Reading a minibinder's interface with a periplasmic heavy metal sensor

The starting design is a 64-residue minibinder that lays two helices against its target, a periplasmic heavy metal sensor from a Planctomycetaceae bacterium. Its second helix supplies most of the contact, while the first touches one edge of the site. Every structure and binding effect here is computed, not measured.

Target sequence: MLCRNSLTTMLLVAIALLNGMSTNSFGADPQNSHSQRVRELLQERHDVLAQRVEMLNALSNEGVVSPIEVTKARNELFAAKLEMAESRDERIEVLRAQVANLKKIEEYYSILRERAVANMTDVLEAKSNRLRVEIELERALSKE

Starting design: DLPLLPALLARLAPLVAALDEVQRRMRRAGPGNASDEDEAENEALEEAIFKTQIEIHITRIRMQ

Predicted complex (target, then binder):
Amino acid sequence: MLCRNSLTTMLLVAIALLNGMSTNSFGADPQNSHSQRVRELLQERHDVLAQRVEMLNALSNEGVVSPIEVTKARNELFAAKLEMAESRDERIEVLRAQVANLKKIEEYYSILRERAVANMTDVLEAKSNRLRVEIELERALSKE
Amino acid sequence: DLPLLPALLARLAPLVAALDEVQRRMRRAGPGNASDEDEAENEALEEAIFKTQIEIHITRIRMQ
């Protein structure tokens, strides 16, 4: 008698899952559900920013958009990658890439300054931003 | 000057085409399997493209 009811019970659980009802893992913490939503939003933001970089890069390769617009968009993408990073090694990898990108921004303004098309304050701001992230990278490298 | 801008755009196009070719080879090799020569060429082409794009931008600023 109970064996037949057990099969029916298992079928009803399966149907509920198919009807789109959210399944909660046994012992799931409500904060874990919000944490999953945050990871999903971070991934979506990353994907949008990555697409924007690809589009700006294509335009820059045609000479339509300045290279600084591409490097600024890449900086936003690296900020999104840092928010997604789940390990020290992943964080270090992203910080290295961000430093390389900020060095390109610094080089850009240094060249414009040499050509009298940007002023020294632009160069100093770019240098300050690069140094800030380089310090963050060195701090990450020094930690366990 | 307007005559300088067409020359800069003409310089940019073959650099982008060369970069696309190198990156295609590197993708075919797979992650971590690209040759040192291809990685060095990729870096050199990216730098040349960046420098050319800066010259285009400065030229447009000066035309304004």

On the target, the site spans one stretch from Ser60 to Ile68 and another from Lys104 to Val117, both largely helical. All mutations are in the binder. Each design is built on, and compared with, the current lead, which at first is the starting design.

Q: Phe50, in the binder's second helix, rests against target Pro67 and Lys104. Does Phe50→Leu enhance binding?

A: Yes, predicted binding improves, and this becomes the current lead. Leu50 keeps target Pro67 and trades Lys104 for Tyr108. Binder Leu12 gains target Glu62, and binder His57 gains target Leu112. Binder Lys51 loses its salt bridge to target Glu107 and its contact with Ile111, while binder Glu47 no longer sits near the like-charged Glu107. The smaller side chain may let the helix settle differently.

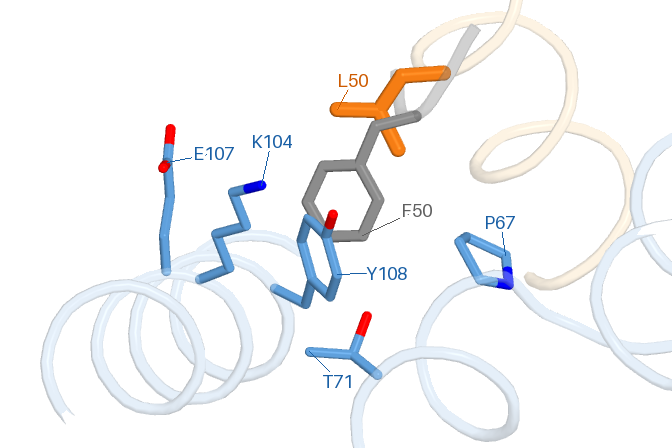
Phe50→Leu beside target Pro67, Lys104 and Tyr108, with the old side chain gray, the new one orange and target residues blue. Here and below, any dashes link polar atoms that lie close in one sampled model; only those that persist from model to model count as bonds in the text.

Q: Binder Glu55 forms a salt bridge with target Arg115, and binder Arg62 hydrogen-bonds to that residue's backbone despite their shared positive charge. If I introduce Glu55→Asp and Arg62→His, does binding go down?

A: Yes, it is predicted to drop, so the current lead stays. Asp55 only grazes target Arg115, and His62 lies against target Val117 without the hydrogen bond. Both replacements probably lack the reach, though their effects cannot be separated.

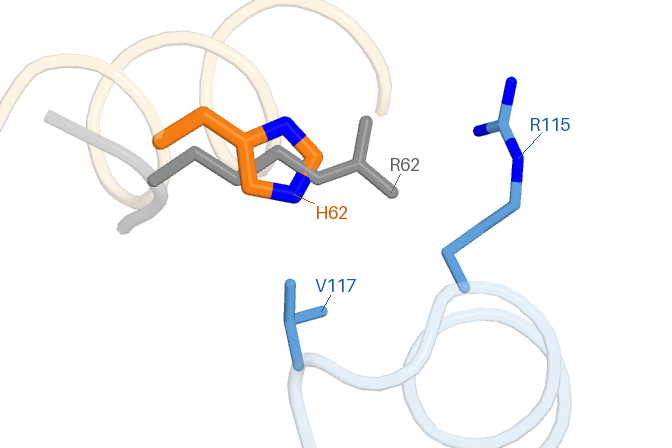
Arg62→His near target Arg115 and Val117.

Q: Binder Ile58 nestles against target Leu112, Arg115 and Val117, close to Arg62's backbone hydrogen bond. Would dropping the Ile58→Met, Arg62→Asn design mean missing a better binder?

A: No, drop it; predicted binding declines sharply. The model finds no reliable placement for the binder. Flexible methionine may fit less snugly than branched isoleucine, and asparagine is much shorter than arginine, but either could be responsible.

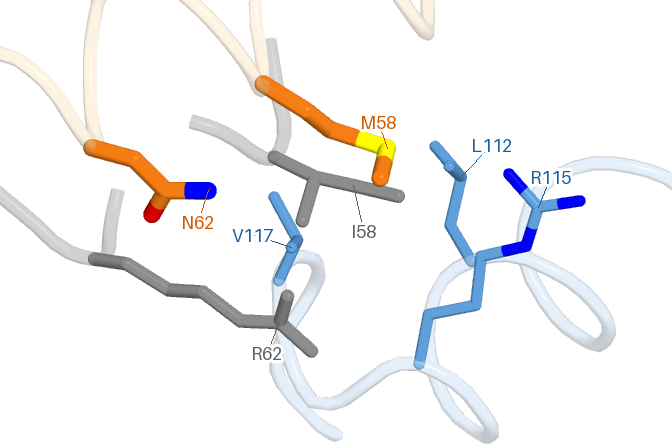
Ile58→Met and Arg62→Asn with target Leu112, Arg115 and Val117.

Q: After Ile58→Asp alone, at that same contact with target Leu112, Arg115 and Val117, does the binder bind more or less avidly?

A: Far less avidly, the prediction suggests, and the mutation is discarded. No trustworthy complex emerges. Although target Arg115 offers a positive charge, burying a carboxylate against leucine and valine is probably costly.

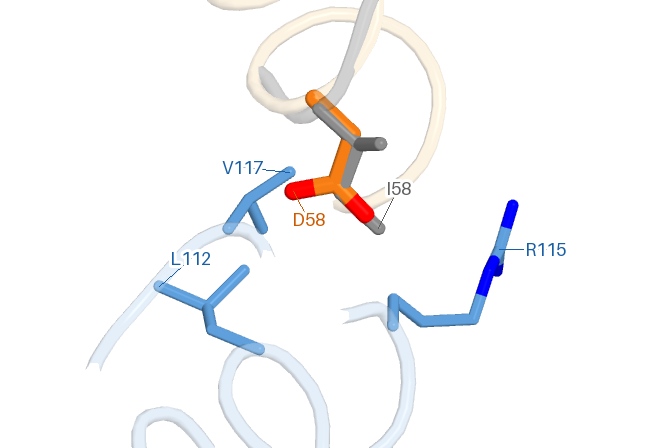
Ile58→Asp, laid onto the earlier design's pose, with target Leu112, Arg115 and Val117.

Q: Leu2, at the start of the binder's first helix, has no lasting contact with the target. Would Leu2→Met be worth keeping?

A: Not especially; computed binding barely changes, and Leu2 stays. Methionine makes no lasting contact either, which likely explains the indifference.

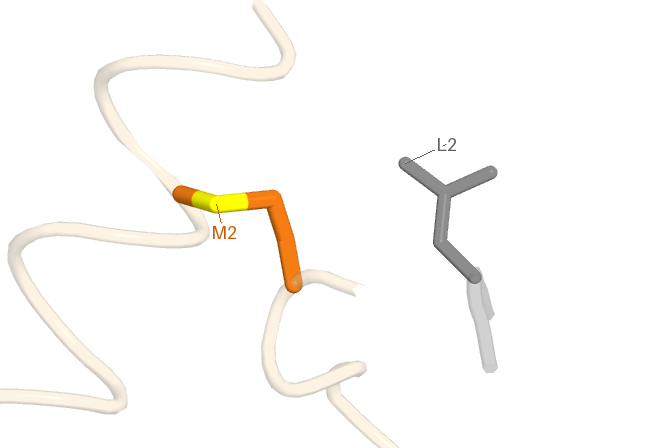
Leu2→Met, with the old binder laid onto the new pose and no target residue close enough to draw.

Q: Binder His57 lies against target Ser66 and Leu112. Does His57→Leu enhance binding?

A: Yes, it enhances predicted binding, and the design becomes the current lead. Leu57 retains both neighbours and also reaches target Ile68. A nonpolar side chain plausibly suits the space between Ile68 and Leu112 better than histidine's polar ring.

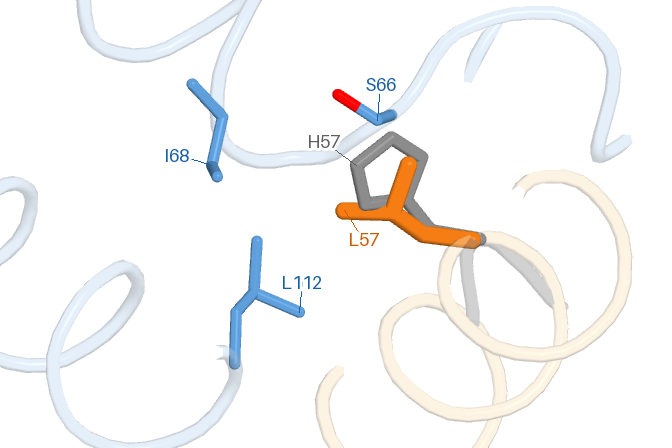
His57→Leu among target Ser66, Ile68 and Leu112.

Q: Binder Arg60 hydrogen-bonds to the backbone of target Gly63 and Val64. If I introduce Arg60→Lys, does binding go down?

A: No, it holds steady in the model, and Arg60 is retained. Lys60 keeps the bond to target Gly63 but not Val64, and binder Leu9 loses its contact with Gly63. Either long, positive hydrogen-bond donor seems adequate for this loop.

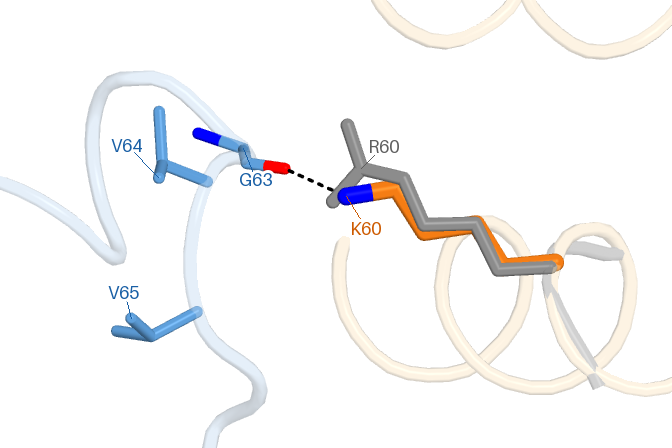
Arg60→Lys beside target Gly63, Val64 and Val65.

Q: In the current lead, binder Arg62 touches target Val117 as well as bonding to the Arg115 backbone. Would leaving out Arg62→Phe mean missing a better binder?

A: No, leave it out; predicted binding falls steeply. The binder no longer has a convincing position on the target. Phenylalanine removes the like-charge pairing, but it cannot donate the hydrogen bond, and its rigid ring may fit poorly.

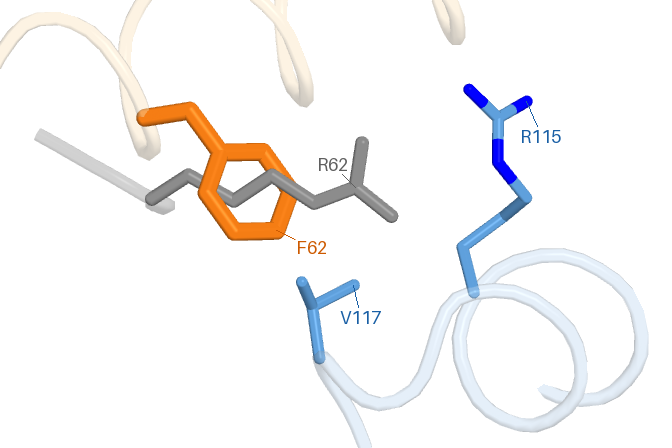
Arg62→Phe near target Arg115 and Val117.

Q: Binder Ile54 contacts target Tyr108 and Ile111, while binder Leu57 contacts target Ser66, Ile68 and Leu112. After Ile54→Leu and Leu57→Ser, does the binder bind more or less avidly?

A: Apparently neither; predicted binding looks about the same, and neither mutation is carried forward. Leu54 keeps target Tyr108 and exchanges Ile111 for Pro67. Ser57 merely brushes target Ser66 and Pro67, while binder Gln53 gains a hydrogen bond to target Asn61. These gains may offset the lost packing, so serine alone is not shown to be harmless.

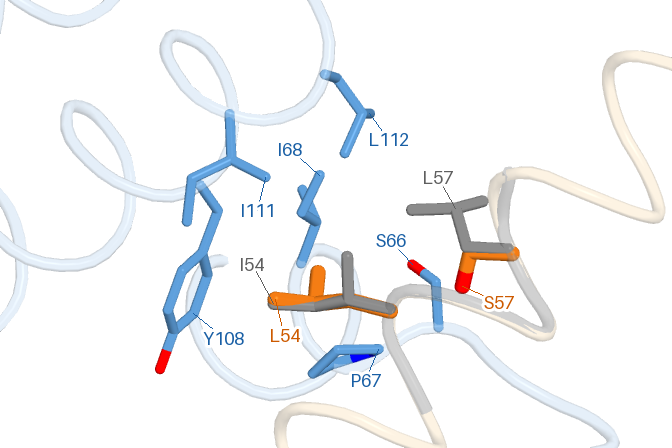
Ile54→Leu and Leu57→Ser with target Ser66, Pro67, Ile68, Tyr108, Ile111 and Leu112.

Q: Binder Leu9 leans on target Gly63, and binder Arg62 engages target Arg115 and Val117. Would Leu9→Asn with Arg62→Gln be worth keeping?

A: No, predicted binding declines greatly, and both are set aside. The model cannot place this binder with confidence. Asparagine makes a nonpolar contact polar, and glutamine may fall short of the target backbone, but their shares of the loss are unknown.

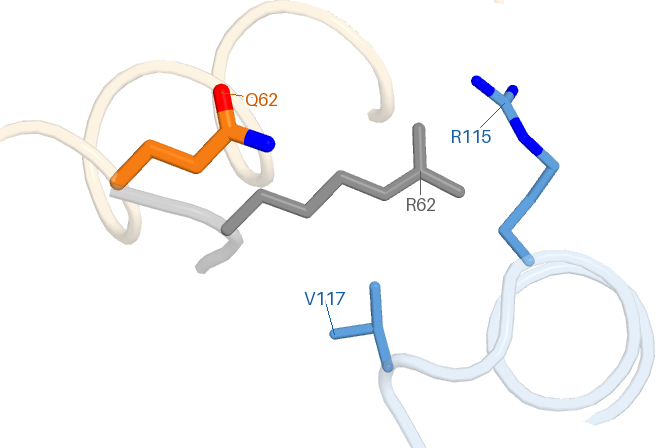
Arg62→Gln near target Arg115 and Val117.

Q: Leu12, in the binder's first helix, sits against target Asn61 and Glu62. Does Leu12→Ser enhance binding?

A: No, it greatly reduces predicted binding, so Leu12 stays. No dependable binding arrangement is found. Even polar target residues offer carbon surfaces to pack against, and serine is probably too small to cover them. Leucine may also help hold the binder's helices together.

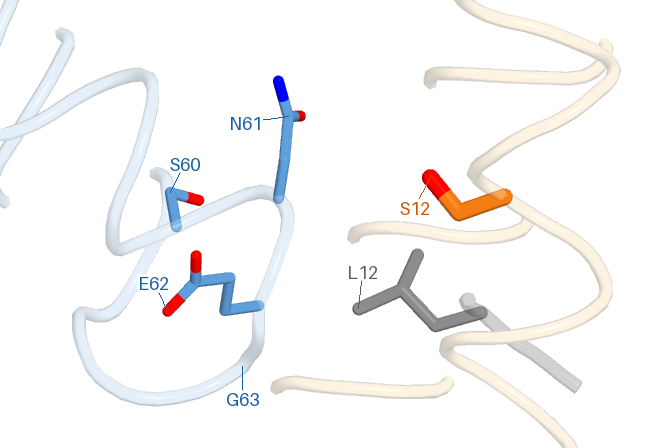
Leu12→Ser beside target Ser60, Asn61, Glu62 and Gly63.

Q: Binder Leu57 meets target Ser66, Ile68 and Leu112, and binder Ile61 meets target Val117. If I introduce Leu57→Phe and Ile61→Tyr, does binding go down?

A: Yes, it drops a long way in the prediction, and the current lead stands. Phe57 keeps target Ser66 and Leu112 but misses Ile68, while Tyr61 still touches Val117. Binder Gln53 gains a hydrogen bond to target Asn61, but binder Leu9 and Arg62 lose target Gly63 and Val117, respectively. One or both rings may be too bulky for close seating.

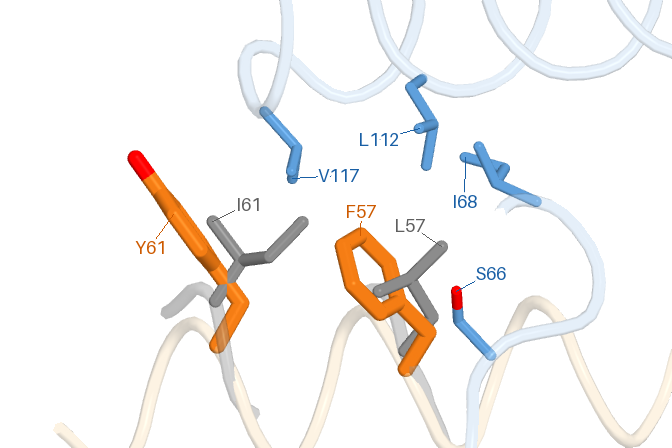
Leu57→Phe and Ile61→Tyr with target Ser66, Ile68, Leu112 and Val117.

Q: Arg62→Leu replaces the binder side chain that bonds to the target's Arg115 backbone and touches Val117. Would dropping it mean missing a better binder?

A: No, drop it; modelled binding declines. Leu62 preserves the contact with target Val117 but not the hydrogen bond. That bond seems to be worth more than relief from the neighbouring positive charge.

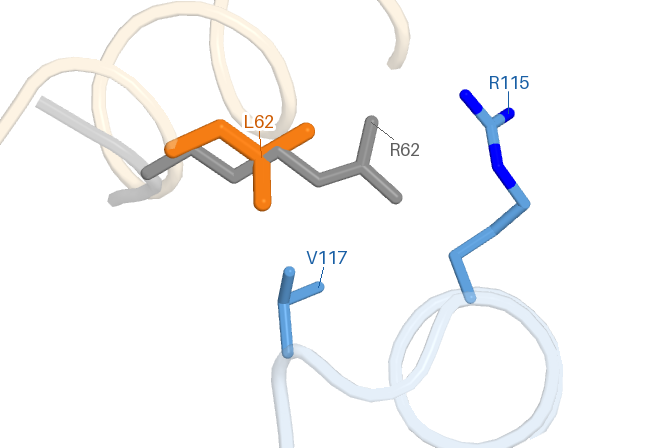
Arg62→Leu near target Arg115 and Val117.

Q: Pro6 and Pro14 lie in the binder's first helix, neither in sustained contact with the target. After Pro6→Gln and Pro14→Ser, does the binder bind more or less avidly?

A: More avidly, according to the prediction, and both pass into the current lead. Neither new residue makes sustained contact, so the contacts do not explain the gain. Proline lacks the backbone NH that helices use for hydrogen bonding, and replacing one or both may steady this helix.

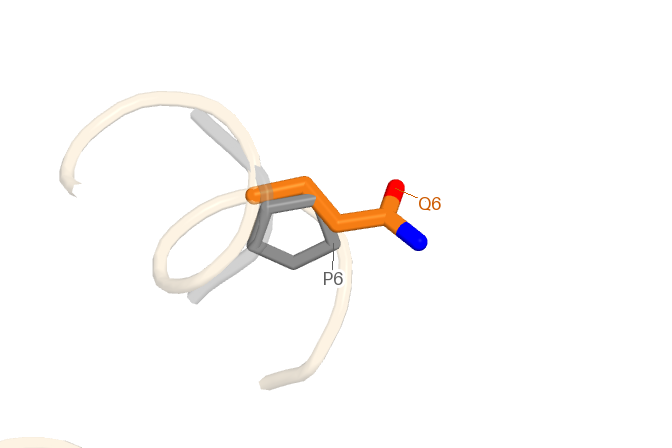
Pro6→Gln, with no target residue close enough to draw.

Q: Binder Ile61 rests on target Val117. Would Ile61→Tyr by itself be worth keeping?

A: No, predicted binding is much weaker, and Ile61 stays. Tyr61 still touches target Val117, but binder Leu57 loses target Ile68. The large ring may disturb the neighbouring packing, and it could account for the earlier loss when paired with Phe57.

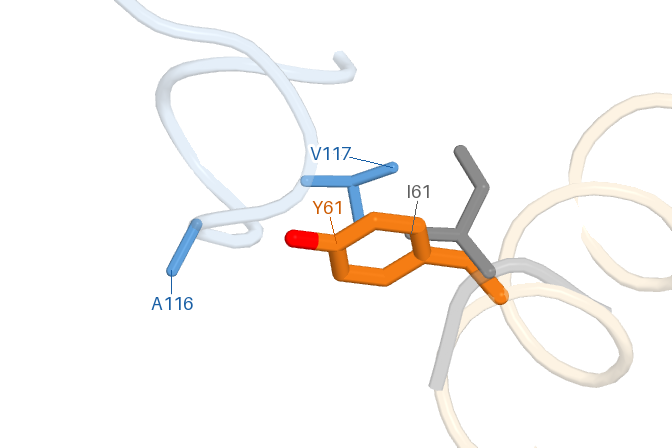
Ile61→Tyr beside target Ala116 and Val117.

Q: Binder Glu55 pairs with the charge of target Arg115, while binder Arg62 bonds to its backbone and touches target Val117. Does Glu55→Ala with Arg62→Ala enhance binding?

A: No, it reduces predicted binding severely, and neither is kept. The model yields no credible complex. Alanine can form neither polar link, which probably leaves target Arg115 poorly held, though this design cannot say which link matters more.

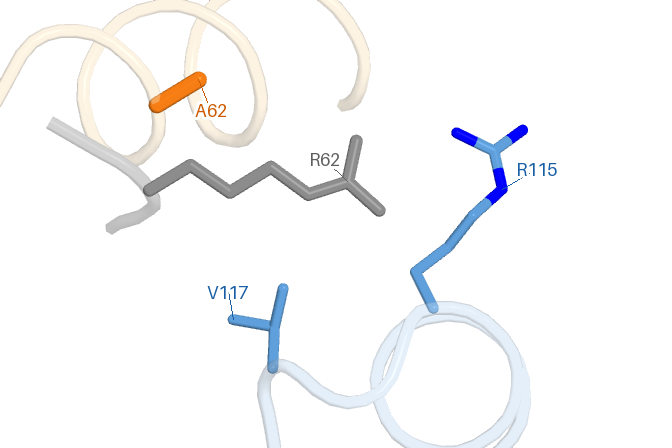
Arg62→Ala near target Arg115 and Val117.

Q: Asn33 sits in a binder loop without regular target contact, and binder Ile61 rests on target Val117. If I introduce Asn33→Asp and Ile61→Ala, does binding go down?

A: Yes, it is expected to drop, and the current lead is unchanged. Asp33 makes no regular contact, and Ala61 still touches target Val117. Alanine presumably covers less of that valine, although an effect of the loop mutation cannot be excluded.

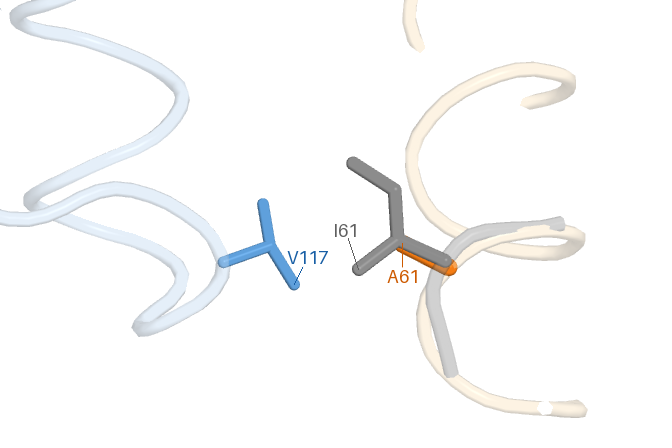
Ile61→Ala beside target Val117.

The best design overall carries Pro6→Gln, Pro14→Ser, Phe50→Leu and His57→Leu. It is predicted to bind far better than the starting design, with a confidently modelled interface.

Final design: DLPLLQALLARLASLVAALDEVQRRMRRAGPGNASDEDEAENEALEEAILKTQIEILITRIRMQ

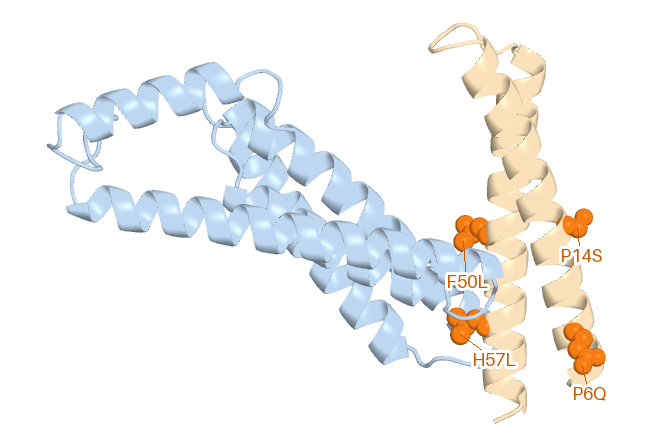
The whole final complex, with the target pale blue, the binder pale orange and the side chains that differ from the start as orange spheres.

For this target, the predictions favor medium-sized aliphatic side chains along the binder's second helix: Leu50 on target Pro67 and Tyr108, Ile54 on Tyr108 and Ile111, Leu57 between Ile68 and Leu112, Ile58 on Leu112, Arg115 and Val117, and Ile61 on Val117. Positions 54 and 57 show some latitude when changed together. The first helix adds Leu12 against target Asn61 and Glu62, flanked by Leu9 and Val16, and fares better with Pro6 and Pro14 replaced.

Around this packing, the predictions favor long polar side chains. Binder Arg62 reaches the backbone of target Arg115, and every design replacing it fares worse. Binder Glu55 pairs with Arg115's charge, though it is never varied alone. Arginine or lysine at binder position 60 serves the target's Gly63 backbone, and the untested binder Gln53 hydrogen-bonds to target Ser60. The computed results argue against aspartate at binder position 58, serine at 12, and aromatic bulk at 61 or 62.